The starting design is a nanobody directed against a DUF3168 domain-containing protein. Every statement about binding here rests on computation rather than experiment, as do the structures.

Target sequence: MNPTVPTIAECRAELQETLVWLLGDVYHDSLVDVRAYPPQTIQPASAWIELVGVEAGDNQDLPYGQARATWRVTITARPGMAIADATSMLDRVTQTALGLDVGGITVGEYTAISSDSLAAPLPATRITIRTIITRKAKK

Starting nanobody: QVQLAESGGGLVQPGGSLRLSCSASGGPFLFMTNGWYRQAPGKQRELVASIITLGSPKTNYADSVKGRFTISRDNVEKRVYLEMNNLKPEDTAVYYCNAKYGKRDYWGQGTQVTVSS

Numbering is sequential along each chain, with no antibody scheme. From CDR1, Pro28 and Leu30 lie along the target helix bearing Glu14, Thr18 and Trp21, while Phe31 reaches target Leu100, Ile105 and Ile129. CDR2 meets the target strand around Arg130, and Arg104 of CDR3 pairs with target Asp25. Framework residues 74 to 76 hold the target's N-terminal segment.

## Candidate 1: Pro57Val

Pro57 in CDR2 rests against target Leu62 and Ile132. With valine, predicted binding is stronger, and this becomes the baseline. Val57 only grazes Ile132, but the binder's Gly55 backbone gains a hydrogen bond to target Arg68. Removing proline's constraint may let the loop settle differently.

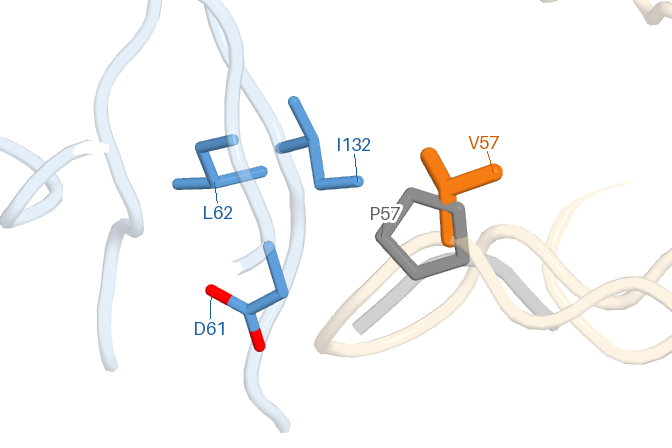
Pro57Val, with the old side chain gray, the new one orange, and target Asp61, Leu62 and Ile132 blue. These views use one predicted model apiece and draw its polar contacts as dashes; the text follows the consensus of the predictions, so the two can differ.

## Candidate 2: Val57Leu and Arg104Tyr

Val57 brushes target Ile132, and Arg104 forms the salt bridge to target Asp25. The double mutant is a far poorer predicted binder. It cannot be placed reliably on the target, so losing the bridge is only a possible cause.

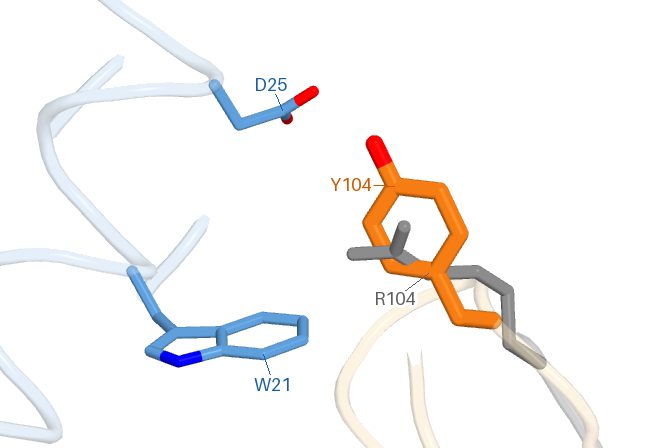
Arg104Tyr beside target Trp21 and Asp25.

## Candidate 3: Met32Phe and Gly55Ala

Met32 in CDR1 has no consistent partner, whereas Gly55 hydrogen-bonds through its backbone to target Arg68 and Arg130. The pair is predicted to improve binding and is carried forward. Ala55 keeps the Arg68 bond and leans on Arg130, and neighboring Leu54 gains a backbone bond to target Ile132. Phe32 merely skims target Val102, making alanine the likelier contributor, though neither mutation is tested alone.

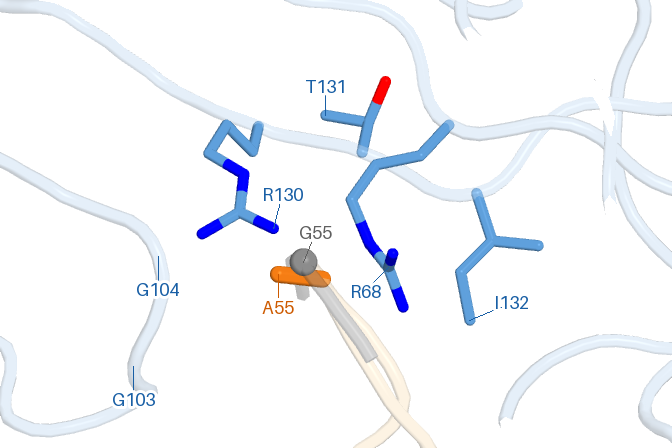
Gly55Ala with target Arg68, Arg130 and Ile132.

## Candidate 4: Leu54Phe

Leu54 in CDR2 nestles among target Val102, Ile105 and Thr131. Phenylalanine is computed to be highly unfavorable. No trustworthy arrangement of the complex emerges; the ring is plausibly too large for the space leucine fills.

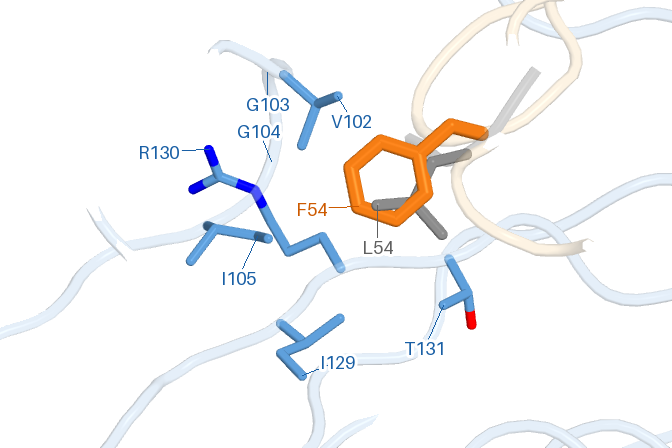
Leu54Phe among target Val102, Ile105 and Thr131.

## Candidate 5: Phe29Trp and Phe32Arg

These CDR1 phenylalanines make only glancing contact, with target Glu14 and Val102 respectively. Predicted binding is weaker after the exchange. Trp29 makes a backbone hydrogen bond to Glu14, Arg32 finds no stable partner, and the binder's Val2 leaves target Trp21. With CDR2 also gaining contacts, the cause is unclear.

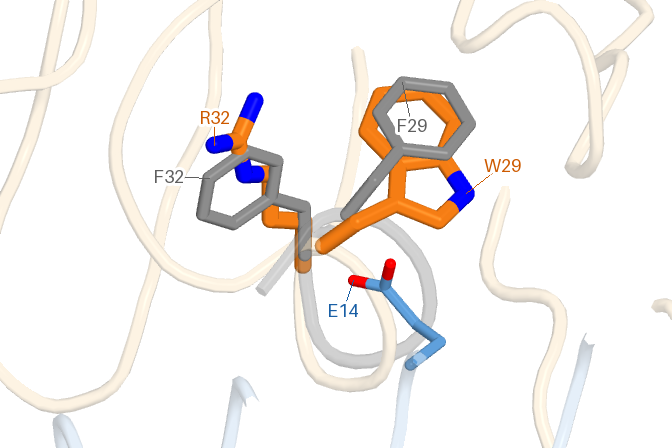
Phe29Trp and Phe32Arg with target Glu14.

## Candidate 6: Ile52Val and Ala55Lys

In CDR2, Ile52 touches target Val102 and Ala55 lies against target Arg130. The combination is predicted to be neutral, so the baseline stays. Val52 keeps its contact, and Lys55 spreads over target Arg68, Gly104 and Arg130. Repulsion from Arg130 may cancel the added packing.

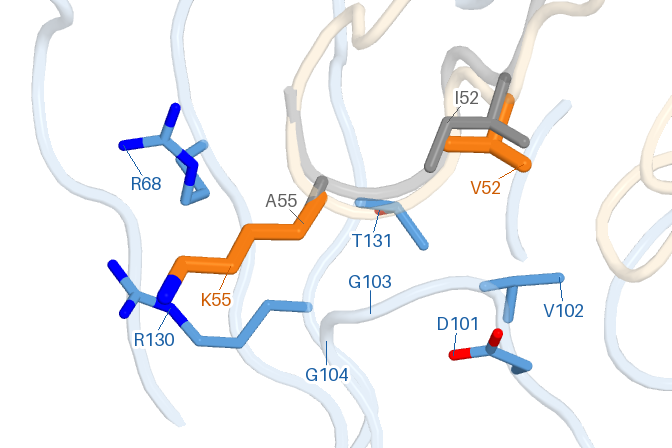
Ile52Val and Ala55Lys near target Arg68, Val102 and Arg130.

## Candidate 7: Gly26Arg and Phe31Tyr

Gly26 in CDR1 just reaches target Trp21, while Phe31 sits among target Leu15, Thr18, Leu100, Ile105 and Ile129. These mutations are predicted to impair binding severely. Arg26 makes no lasting contact, and Tyr31 retains only Thr18. The nonpolar pocket probably accommodates a hydroxyl poorly, although Arg26 may share the blame.

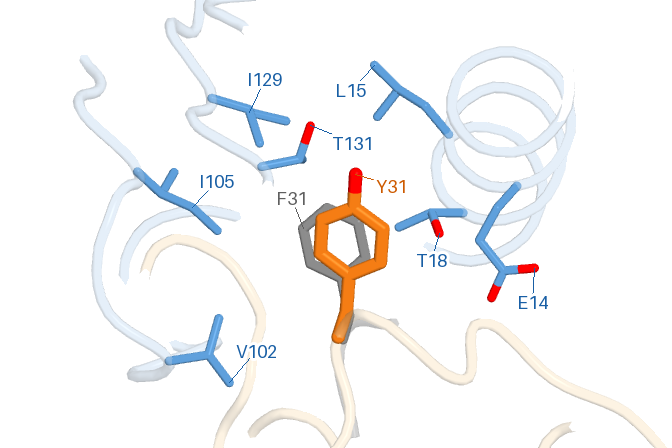
Phe31Tyr with target Leu15, Thr18, Ile105 and Ile129.

## Candidate 8: Ala55Val and Tyr101Phe

Ala55 contacts target Arg68 and Arg130, and Tyr101 in CDR3 rests on target Leu100. The result is a poorer predicted binder. Val55 adds target Gly103 and Gly104, and Phe101 adds target Thr18 and Trp21, but the binder's Phe31 loses Leu100. Either mutation might disturb the packing already there.

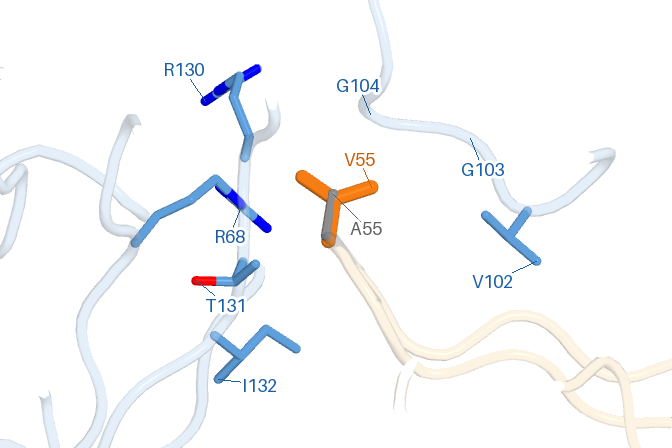
Ala55Val beside target Arg68, Gly103, Gly104 and Arg130.

## Candidate 9: Ser56Phe

Ser56 in CDR2 lies at the fringe of target Arg68 and Ile132. Predicted binding is essentially unchanged with phenylalanine, which is not kept. The ring settles against target Gly103, a contact apparently too peripheral to matter.

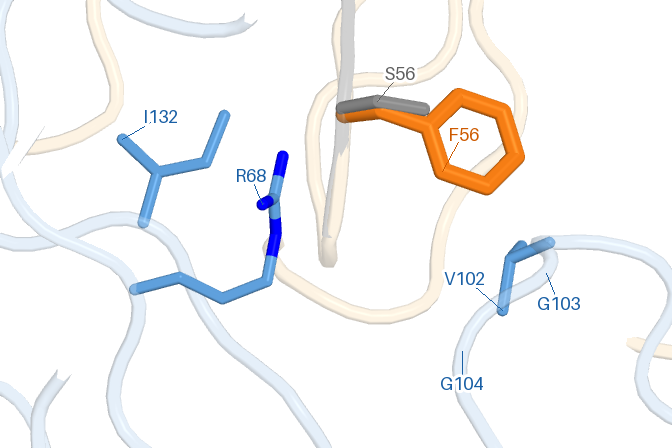
Ser56Phe near target Arg68, Gly103 and Ile132.

## Candidate 10: Phe32Met and Ser56Glu

Phe32 skims target Val102, as Ser56 does target Arg68 and Ile132. This pair is computed to be neutral and is set aside. Both new residues keep the same faint contacts. That Met32 can return without evident cost again points to Ala55 in candidate 3.

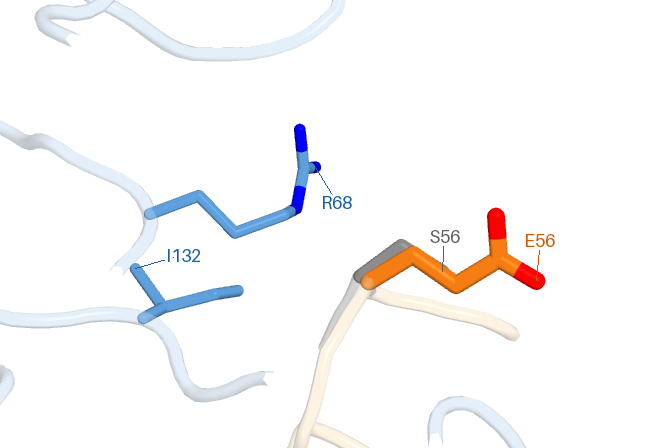
Ser56Glu with target Arg68 and Ile132.

## Candidate 11: Leu54Ile

Leu54 fits against target Val102, Ile105 and Thr131, with a backbone bond to target Ile132. Its isomer makes predicted binding much weaker. Ile54 keeps the bond and Val102 but loses the other two. Since size is unchanged, branching closer to the backbone probably spoils the fit.

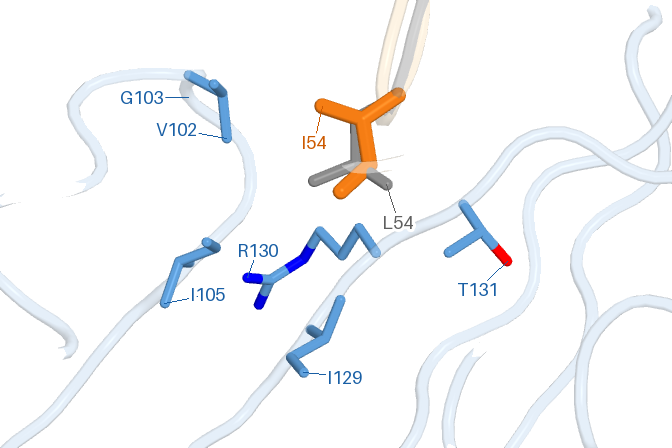
Leu54Ile among target Val102, Ile105 and Thr131.

## Candidate 12: Leu30Arg

Leu30 in CDR1 lies against Glu14 on the target helix. Arginine is predicted to be deleterious. It reaches target Pro6 and forms a salt bridge to Glu14, but the binder's Lys78 loses its own bridge to that glutamate. One ion pair seems simply to replace another, at the cost of a hydrophobic side chain.

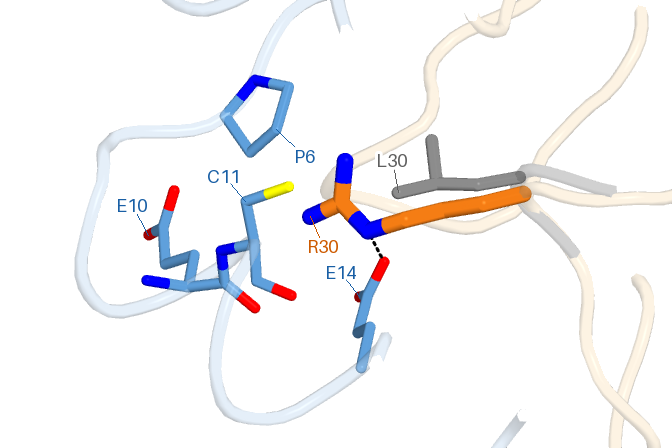
Leu30Arg near target Pro6 and Glu14.

## Candidate 13: Ala55Trp

Ala55 sits against target Arg130, its backbone bonded to target Arg68. Tryptophan gives a far poorer predicted binder. The bond survives and packing extends to target Arg68, Gly103 and Gly104, so the contacts alone do not explain the drop. A rigid indole may crowd a site where flexible lysine can adapt.

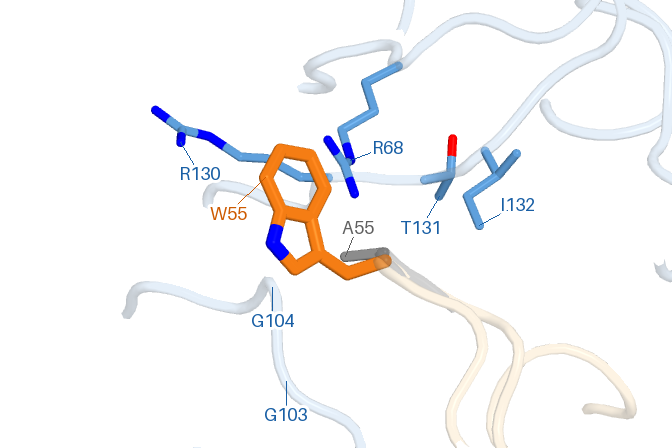
Ala55Trp with target Arg68, Gly103, Gly104 and Arg130.

## Candidate 14: Thr33Ile and Gly102Met

Thr33 in CDR1 hardly reaches target Asp101 and Val102, and Gly102 in CDR3 only brushes target Gly99 and Leu100. Together the mutations are predicted to be beneficial, and both enter the baseline. Ile33 presses against Asp101, Met102 covers target Thr96, Gly99 and Leu100, and the binder's Phe31 gains target Leu22. Filling loosely occupied space probably helps, though the credit cannot be divided.

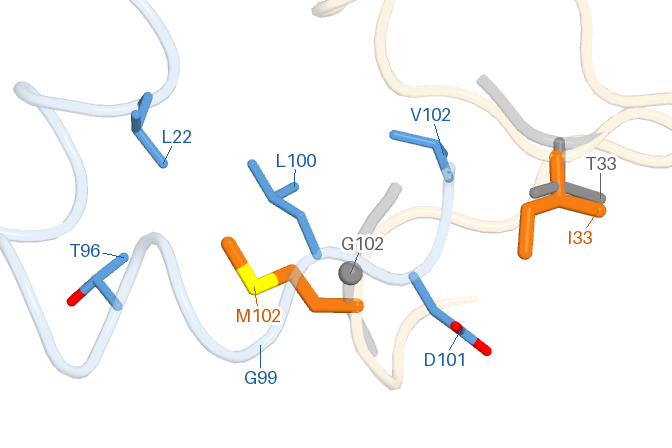
Thr33Ile and Gly102Met with target Thr96, Gly99, Leu100 and Asp101.

## Candidate 15: Leu30His and Ile33Arg

Leu30 now touches target Glu14 and Leu15, and Ile33 touches target Asp101. The change is computed to be unfavorable. Arg33 gains a salt bridge and a hydrogen bond to Asp101, but His30 loses Leu15, and framework Asp74 loses contacts with target Pro3 and Thr4. The new polar interactions may not repay those losses.

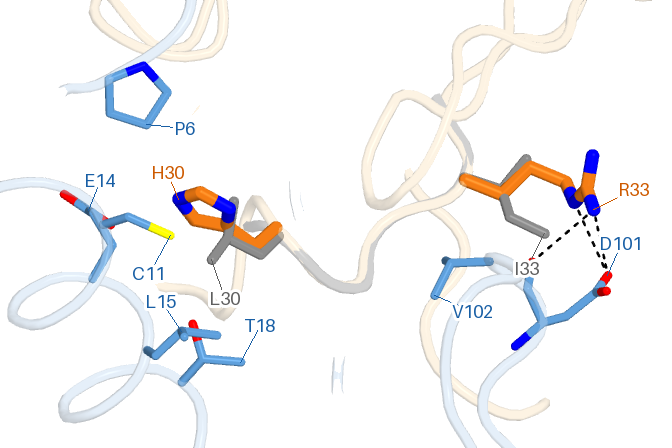
Leu30His and Ile33Arg with target Glu14, Leu15 and Asp101.

## Candidate 16: Tyr101Asn

In this baseline, the binder's Tyr101 spans target Trp21 and Leu100 and hydrogen-bonds to target Asp25. Asparagine is predicted to impair binding. Only the Leu100 contact remains, presumably because the shorter side chain cannot reach across to the helix.

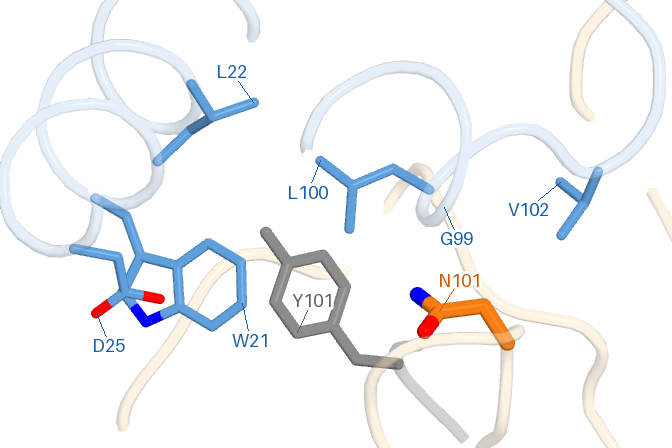
Tyr101Asn near target Trp21, Asp25 and Leu100.

## Candidate 17: Leu30Tyr and Phe31Ser

Leu30 rests on target Glu14 and Leu15, while Phe31 contacts target Thr18, Leu22, Leu100, Ile105 and Ile129. Predicted binding is weaker for this pair. Tyr30 trades Leu15 for target Pro6 and Cys11, and Ser31 makes only marginal contacts. Emptying the hydrophobic pocket is the likely cost, although it is not isolated here.

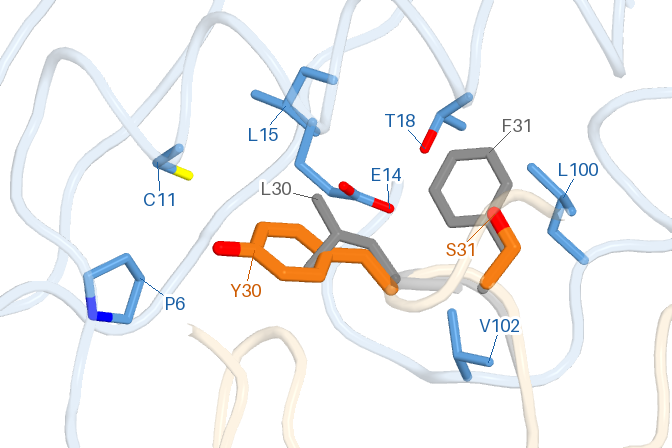
Leu30Tyr and Phe31Ser with target Pro6, Glu14, Thr18 and Leu100.

## Candidate 18: Gly27His and Arg104Asp

Gly27 in CDR1 grazes target Trp21, and Arg104 still pairs with target Asp25. The mutations are predicted to be strongly deleterious. Neither new residue engages the target consistently. Charge reversal removes the salt bridge, and the parallel with candidate 2 suggests that Arg104 matters, though both candidates carry a second mutation.

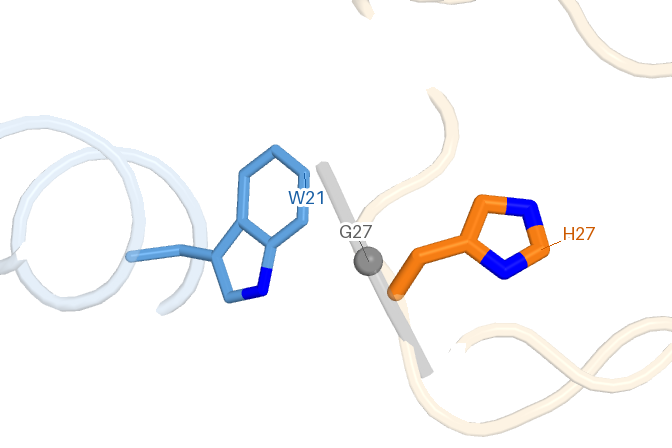
Gly27His beside target Trp21.

## The resulting design

Candidate 14 is the best overall and a far better predicted binder than the start, with a confidently modelled interface. It carries Met32Phe, Thr33Ile, Gly55Ala, Pro57Val and Gly102Met.

Final nanobody: QVQLAESGGGLVQPGGSLRLSCSASGGPFLFFINGWYRQAPGKQRELVASIITLASVKTNYADSVKGRFTISRDNVEKRVYLEMNNLKPEDTAVYYCNAKYMKRDYWGQGTQVTVSS

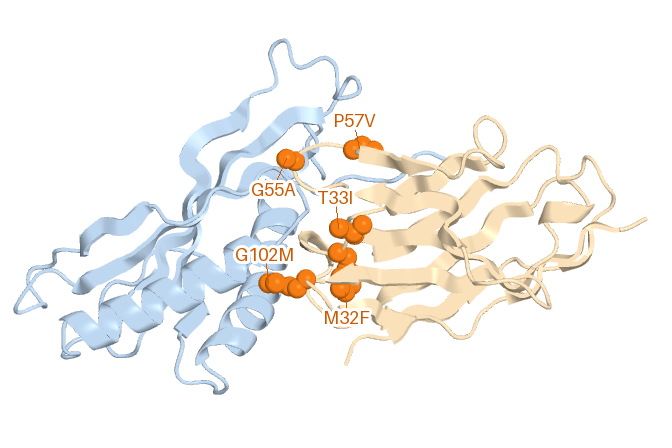
The final complex, with the target pale blue, the binder pale orange and the mutated side chains as orange spheres.

## What this target wants

The predictions favor two closely fitted hydrophobic anchors on the binder: Phe31 between the target helix and Leu100, Ile105 and Ile129, and Leu54 against target Val102, Ile105 and Thr131. Even similar side chains look risky at either. CDR2 also bonds through its backbone to the target strand and fares best with alanine at 55, where tryptophan should be avoided. Valine is preferred to proline at 57, and 56 is tolerant.

In CDR3, the models favor Tyr101 across target Trp21 and Leu100 and, less certainly, a positive charge at 104 facing target Asp25. The binder's nonpolar Ile33 and Met102 are favored as a pair, along target residues 96 to 101. Trading hydrophobic residues for new salt bridges is not rewarded at binder positions 30 or 33, and touching more of the target does not by itself strengthen predicted binding.